# Refining a minibinder against a helix-hairpin-helix protein

The starting design is a 93-residue minibinder set against a helix-hairpin-helix domain-containing protein from an Acidobacteriota bacterium.

Target sequence: MLGCSEQKEAQQVLPTQNQVQVAENSININTASAAEFEKLPNIGAKTAQNIVEYREKYGKFRKPEHLLLVRRISDKRFREIRSLIKVE

Starting binder: LPARILRLILAFARRHPRLFRLILYEAYEIAQDEDYDDDDDVFEFNANEIKNDDDKEFYNFRMVVFHIRRLARRLPRREFRRIIRFGDRLAAQ

Here is the predicted structure of the unmutated complex.
């Protein structure tokens, strides 16, 4: 049963900035290659490899914040890349 | 290490023994790595970021990681390895 509404023309105001804004071309940390991780600021080859190795050992990240479990990802580095990564 | 922080770390370790063990192992590796970044000594907290229980748990996780990494840098390696053995026993349960 379909409702009668004019939803196409009723645009909703986007939520406030309570949520972390994610860049349009953000990197999915569950699918990205080491080369893609190296594109992140302050993420070198060793750290990129550590992310991939963690994912292979322990499975997909449930939240972007779980990157903090990975070797050489400090609290500061995580905050610097938070808007550039996503989990799907 | 203040008693309040130690209590929070131990509570976290009991709730998440495997994760706590992983934090210990990674902190040990970081402490031996010449890639150490002085920015790792900075812990920034903004109370406005804590709006729900998930934010509180993430804050606790960040705090545990920061303090364990700090201990790994400051303690002799023999003493930190004793902490690792405790973590191994805790995770084996």
């Amino acid at each position: 049963m379909l409702g009668c509404s004019e939803q196409k023309e009723a645009q909703q105001v986007l939520p406030t900035q309570n949520q972390v804004q994610v860049a349009e071309n953000s990197i999915n940390i569950n699918t990205a290659s080491a080369a893609e991780f190296e594109k992140l600021p302050n993420i070198g080859a060793k750290t990129a490899q550590n992310i991939v190795e963690y994912r292979e050992k322990y499975g997909k990240f449930r939240k972007p914040e779980h990157l903090l479990l990975v070797r050489r990802i400090s609290d500061k580095r995580f905050r610097e890349i938070r808007s550039l990564i996503k989990v799907e | 290490l203040p008693a309040r922080i130690l209590r929070l770390i131990l509570a976290f370790a009991r709730r998440h023994p495997r994760l706590f063990r992983l934090i210990l192992y990674e902190a040990y590796e970081i402490a031996q790595d010449e890639d150490y970044d002085d920015d790792d000594d900075v812990f920034e907290f903004n109370a406005n970021e804590i709006k729900n229980d998930d934010d509180k748990e993430f804050y606790n996780f960040r705090m545990v990681v920061f303090h364990i990494r700090r201990l790994a840098r400051r303690l002799p390696r023999r003493e930190f390895r004793r902490i690792i053995r405790f973590g191994d026993r805790l995770a084996a349960q």

Every structure and binding outcome here comes from computation, and none has been measured.

The binder sits on the target with two helices and the acidic loop between them. From helix 2, L19 and L22 rest against target L69 and Y58, while D33 pairs with target K46. Loop residues D35, D37, D39 and E44 form salt bridges with target K46, R72, R77, K76 and R79. From helix 3, F58 and F61 cover target E65, L68, L69 and F78. Binder R62 pairs with target D75, and binder R69 hydrogen-bonds to the backbone of target L68 and I73.

Each design is made from, and compared with, the best one so far, called the reference.

## Design 1: L22V

Binder L22, in helix 2, lies against target Y58. When L22V is applied, contact with the target is predicted to strengthen. Valine touches both target Y54 and Y58, and binder E26 now reaches those rings and forms a salt bridge with target K57. The shorter side chain may let the helix settle more snugly. This design becomes the reference.

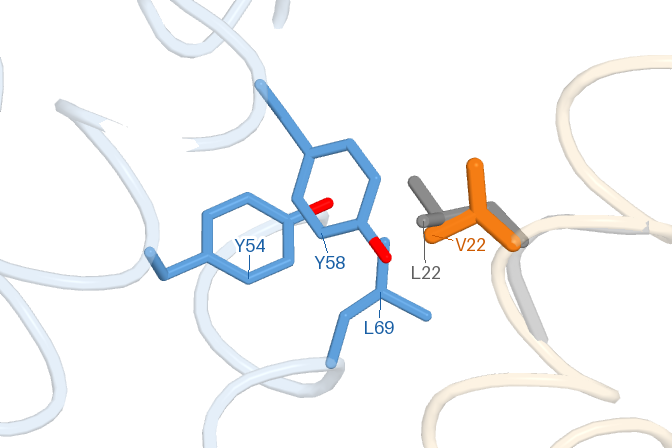
L22V beside target Y54, Y58 and L69, with the old binder overlaid on the new pose, the old side chain gray, the new one orange and target residues blue. Only one of the repeated predictions is pictured each time, with dashes for its possible hydrogen bonds; the text goes by what most predictions agree on, which may be fewer bonds.

## Design 2: F61N

The ring of binder F61, in helix 3, nestles among target E65, H66, L68 and L69. Predicted affinity for the F61N variant falls sharply. The binder can no longer be placed reliably, probably because a small polar amide cannot cover the two leucines as the ring does.

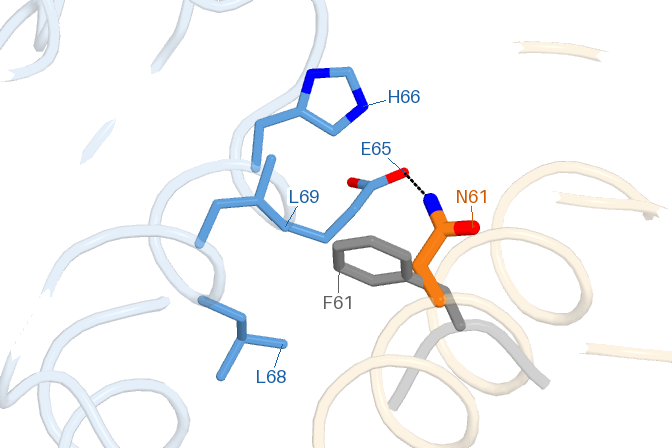
F61N with target E65, H66, L68 and L69.

## Design 3: D39V

In the binder's loop, D39 forms a salt bridge with target K76. In the D39V variant, the binder's modelled hold on the target is about the same. Valine makes no lasting contact, and binder D35 loses its bridge to target K46, while binder R62 and R69 gain contacts with target D75 and the L69 backbone. Exposed salt bridges compete with water, which may make this one cheap to lose. The reference stays.

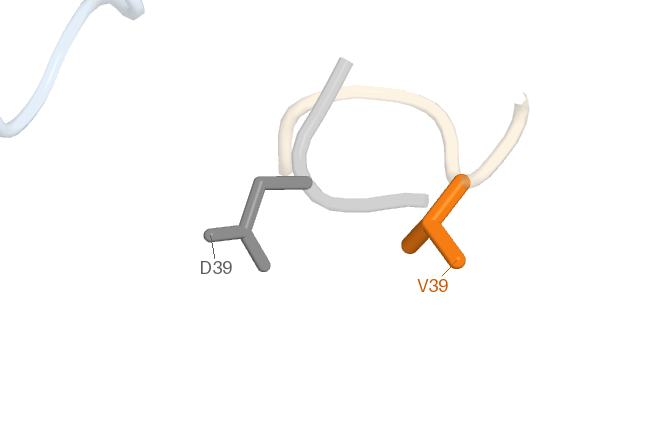
D39V, with the old binder overlaid on the new pose and no target residue near enough to show.

## Design 4: F61I

Isoleucine replaces the binder ring that contacts target E65, H66, L68 and L69. Against the reference, F61I is predicted to be weaker. Of those residues, I61 reaches only L68, and contacts gained by binder L19, D33 and D37 do not compensate. The loss is milder than with asparagine, suggesting that both nonpolar character and a broad surface matter here.

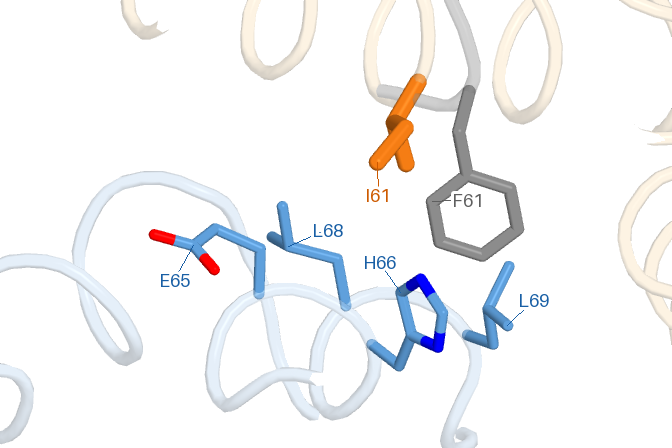
F61I with target E65, H66, L68 and L69.

## Design 5: V22A

Binder V22 sits against target Y54 and Y58. When V22A is applied, modelled contact with the target should weaken. No dependable pose emerges. Although shortening leucine to valine helps, a lone methyl group may be too little to reach the tyrosines in this arrangement.

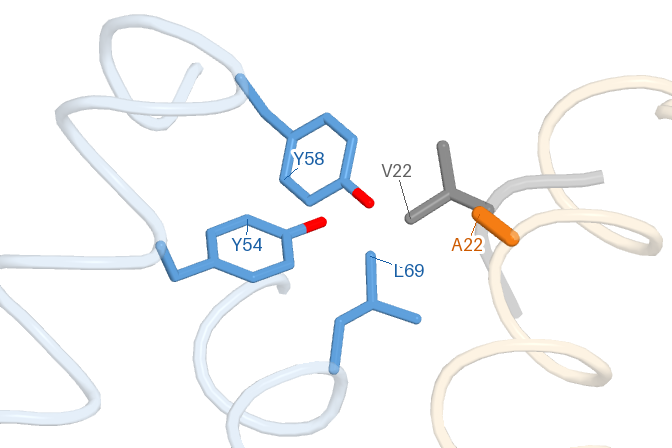
V22A with target Y54, Y58 and L69.

## Design 6: D39E

This change lengthens the binder acid that pairs with target K76. Predicted affinity for the D39E variant stays about level. Glutamate only grazes K76. Together with the valine result, this suggests that little depends on that particular bridge, and D39 is kept.

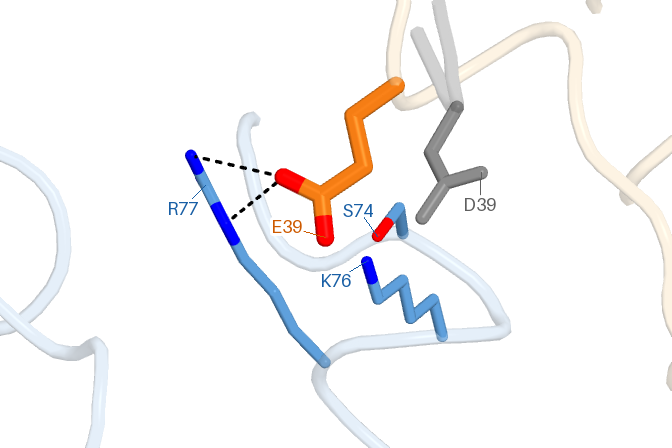
D39E with target S74, K76 and R77.

## Design 7: L19S

In the reference, binder L19 of helix 2 leans on target H66. In the L19S variant, the binder's computed hold is weaker. Serine finds no steady partner, and the pose shifts. The leucine's nonpolar bulk probably helps seat this end of the helix.

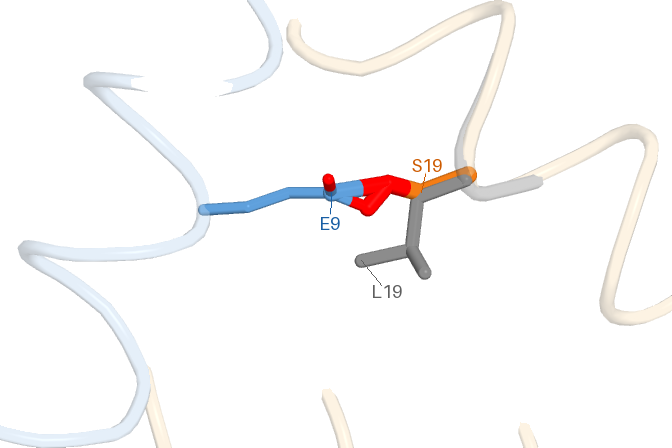
L19S with target E9, the old binder overlaid on the new pose.

## Design 8: R62Q

Binder R62, in helix 3, lies along target L68 and pairs with target D75, close to the like charge of target R79. Compared with the reference, R62Q is expected to bind more weakly. Its placement is uncertain, so new contacts cannot be read. Losing the charge that pairs with D75 plausibly outweighs any relief from repulsion by R79.

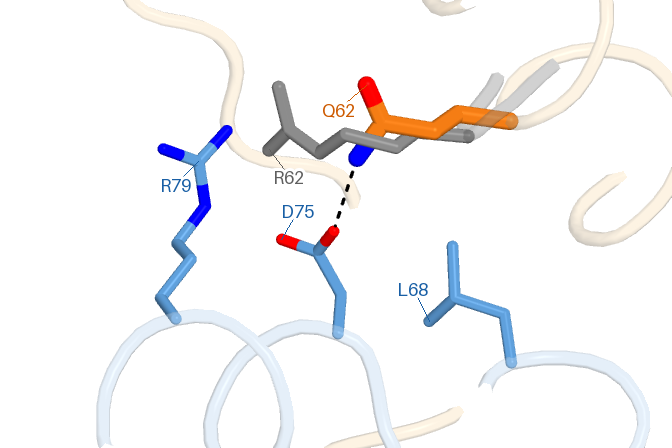
R62Q with target L68, D75 and R79.

## Design 9: I30D + R62Y

Binder I30, in helix 2, touches target R71, while binder R62 contacts target L68 and D75. When I30D + R62Y is applied, contact with the target is predicted to weaken. Again the model finds no trustworthy pose. Tyrosine cannot form the D75 salt bridge and aspartate gives up nonpolar surface, but the two effects cannot be separated.

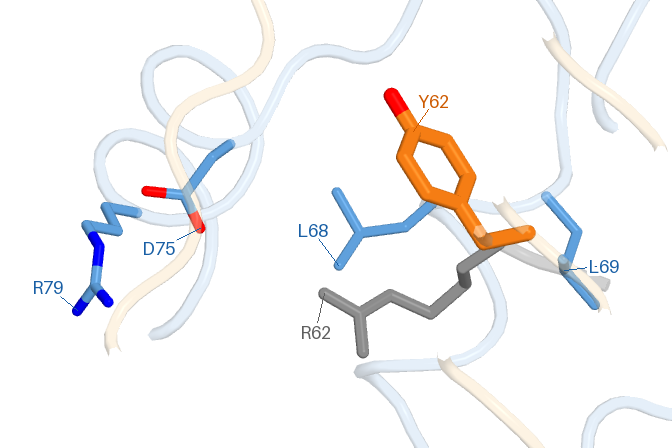
The R62Y change with target L68, L69, D75 and R79.

## Design 10: V65I

Binder V65, in helix 3, rests on target L68. Predicted affinity for the V65I variant is essentially unchanged. Isoleucine also reaches target L69, and binder D33, D40 and R62 gain contacts, but the pose shifts and binder F61 loses touch with target E65. The extra bulk seems to rearrange the interface without a net gain, and V65 remains.

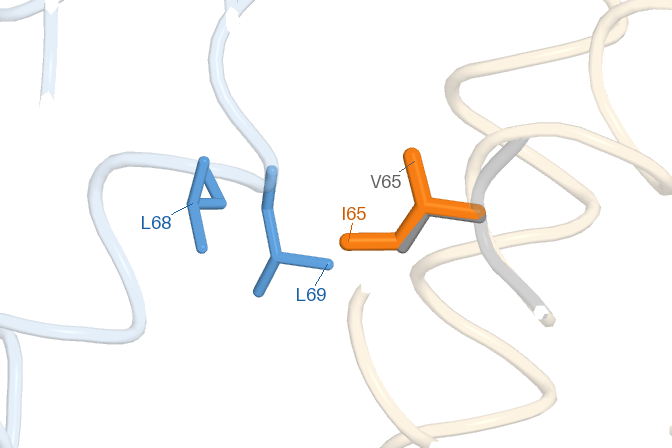
V65I with target L68 and L69, the old binder overlaid on the new pose.

## Design 11: F58E

Binder F58, in helix 3, contacts target E65 and F78. In the F58E variant, the binder's predicted hold is much stronger. Glutamate keeps both contacts and adds a salt bridge to target R82, which apparently outweighs the like charge of E65. Elsewhere, binder D33 pairs with target R71 and binder R62 meets target F78. Binder V22 moves from the tyrosines toward target L69, and binder E26 leaves target Y54. This design, carrying L22V + F58E, becomes the reference.

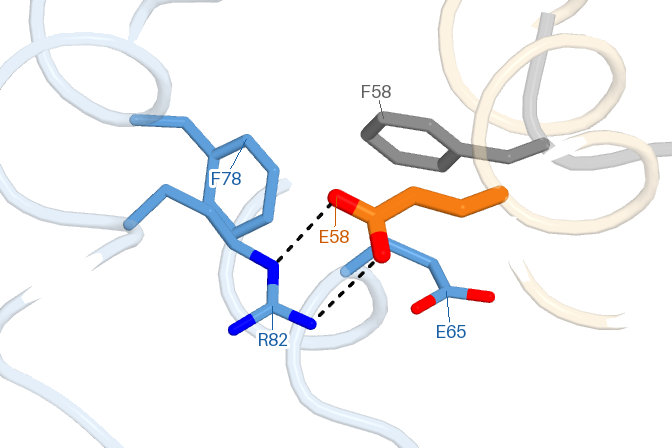
F58E with target E65, F78 and R82.

## Design 12: E26R + V42E

Binder E26, in helix 2, now only brushes target L69, and V42 in the loop has no steady partner. Against the reference, E26R + V42E is predicted to be stronger. R26 stretches across target Y54, Y58 and L69 and hydrogen-bonds to the L69 backbone, while E42 pairs with target K76. Arginine's long, flat-ended side chain suits aromatic surfaces, and an acid suits the lysine, so either change or both could account for the gain. Both enter the reference.

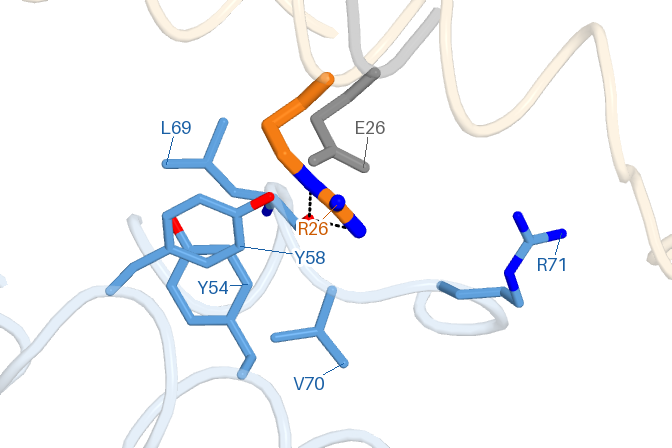
The E26R change with target Y54, Y58, L69, V70 and R71.

## Design 13: L8R

Binder L8, in helix 1, makes no regular contact with the target. When L8R is applied, predicted binding should persist about unchanged. Arginine makes none either, as fits a position outside the interface, and the change is not kept.

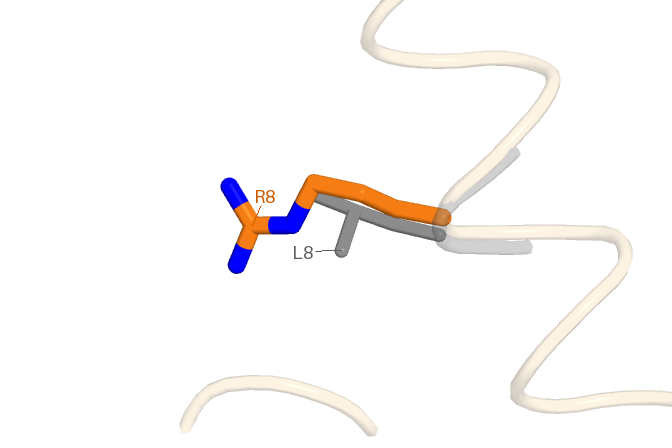
L8R, with no target residue near enough to show.

## Design 14: E58M + R62Y

Binder E58 touches target E65 and F78 and pairs with R82. Binder R62 touches target L68, F78 and R79 and pairs with D75. Predicted affinity for the E58M + R62Y variant drops steeply. Methionine retains only E65, while tyrosine contacts L68 and hydrogen-bonds to D75. The pose shifts, costing binder E44 its salt bridge to target R79 and binder R69 its bond to target I73. Removing both charges from helix 3 is the likely cause, though neither change can be singled out.

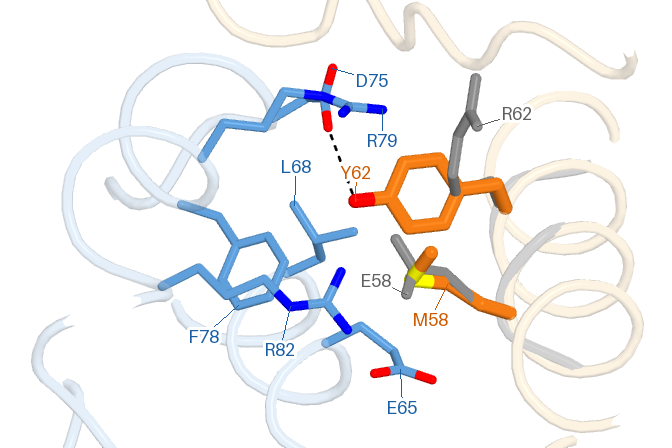
E58M + R62Y with target E65, L68, D75, F78, R79 and R82, the old binder overlaid on the new pose.

## Design 15: R26Y

Binder R26 spans target Y54, Y58 and L69 and bonds to the L69 backbone. In the R26Y variant, the binder's modelled hold is weaker. Tyrosine merely touches L69, and binder L19 and R69 lose contacts with target H66 and the L68 backbone. A rigid ring seems unable to match arginine's reach and hydrogen bonding.

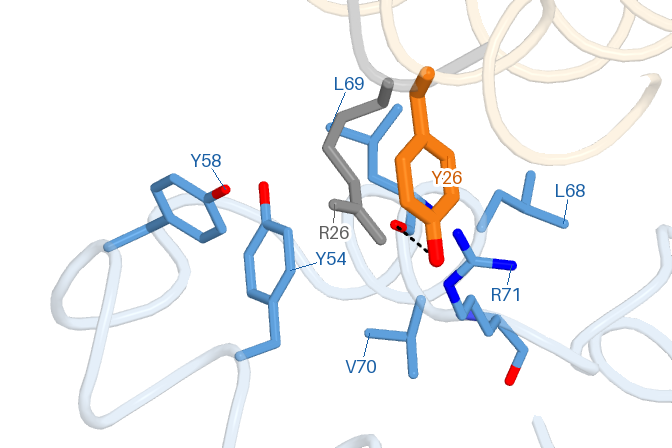
R26Y with target Y54, Y58, L68, L69, V70 and R71.

## Design 16: P2S

Binder P2, near the amino terminus, has no steady target partner. P2S and the reference are predicted to be roughly equivalent. Serine also stays clear of the target, which probably explains the lack of effect. Proline is retained.

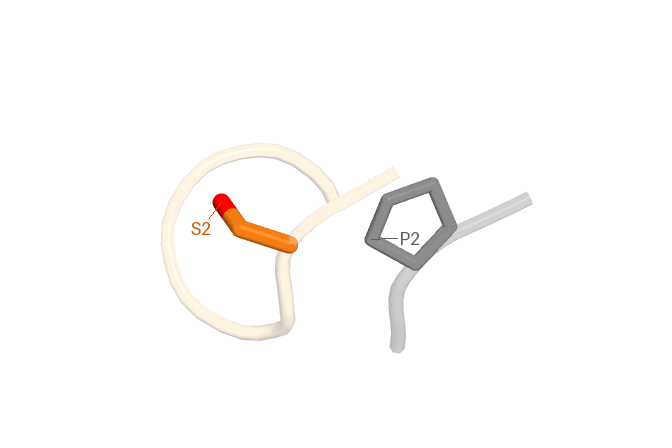
P2S, with no target residue near enough to show.

## Design 17: R62Q

In the present reference, binder R62 lies against target L68, F78 and R79 and pairs with target D75. When R62Q is applied here, contact with the target is predicted to weaken greatly. Glutamine still touches L68 and F78 but loses the R79 contact and the salt bridge. Because this change comes alone and leaves much of the packing intact, it points to the charge pair with D75 as a main support.

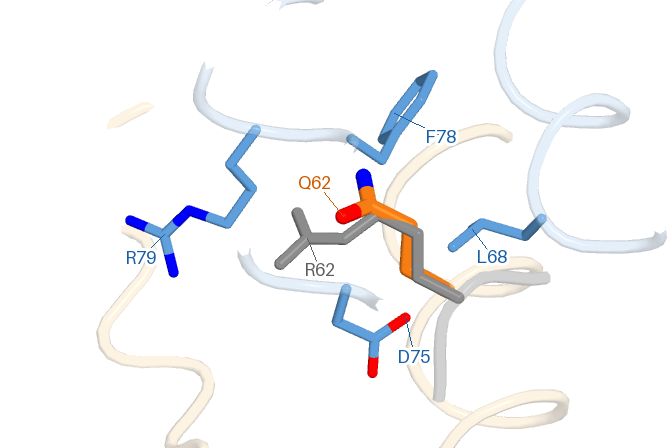
R62Q with target L68, D75, F78 and R79.

## Design 18: V22N

Binder V22 now makes only glancing contact with target Y54 and L69. Predicted affinity for the V22N variant stays about the same. Asparagine forms no stable contact. Unlike the reference used for V22A, this one has R26 covering the target tyrosines, which may leave position 22 with little to do. Valine stays.

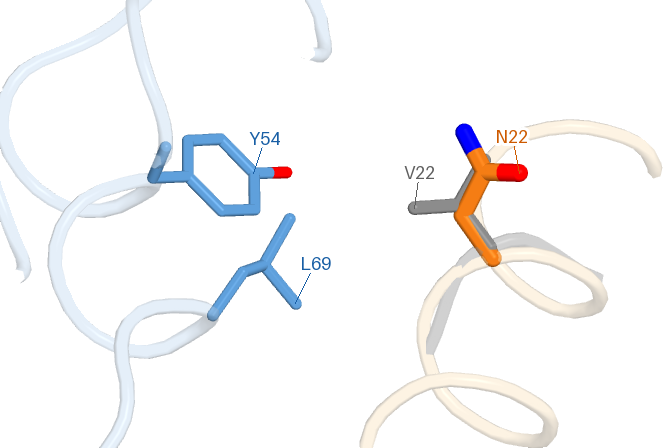
V22N with target Y54 and L69.

## Design 19: D40G

Binder D40, in the loop, skims target S74. In the D40G variant, the binder's computed hold is practically unchanged. Glycine has no steady contact, but binder D39 takes up a hydrogen bond to S74, perhaps making up for the small loss. The reference stands.

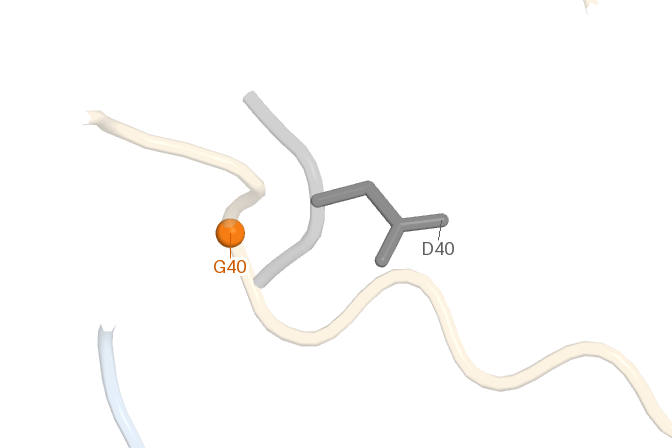
D40G, with the old binder overlaid on the new pose and no target residue near enough to show.

## What the predictions favor

The best design overall is Design 12, which carries L22V + E26R + V42E + F58E. It is predicted to bind far better than the start, and its interface is modelled with confidence.

Final binder: LPARILRLILAFARRHPRLFRVILYRAYEIAQDEDYDDDDDEFEFNANEIKNDDDKEEYNFRMVVFHIRRLARRLPRREFRRIIRFGDRLAAQ

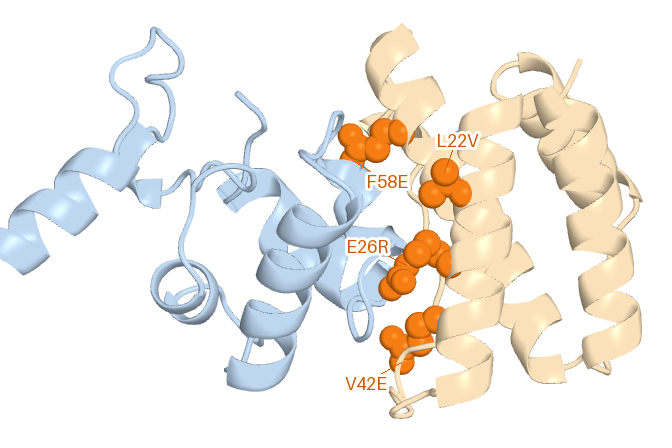
The final complex, with the target pale blue, the binder pale orange and side chains that differ from the start as orange spheres.

The predictions favor a nonpolar center bordered by matched charges. On helix 3, binder position 61 needs a broad hydrophobic side chain, phenylalanine being the best tried, over target H66, L68 and L69. Beside it, glutamate at 58 pairs with target R82 and arginine at 62 with target D75, each despite a like charge nearby. Binder R69 bonds to the target backbone, though it is never varied here.

On helix 2, the predictions favor leucine at 19 against target H66 and arginine at 26 across target Y54, Y58 and L69. Valine suits position 22, which seems to matter less in the later reference. The acidic loop complements target K76, R77 and R79, yet D39 and D40 can each be replaced at little predicted cost, as can positions 2 and 8 outside the interface.

The changes to avoid are a smaller or polar side chain at 61, serine at 19, tyrosine in place of arginine at 26 and, above all on the charged border, loss of the arginine at 62.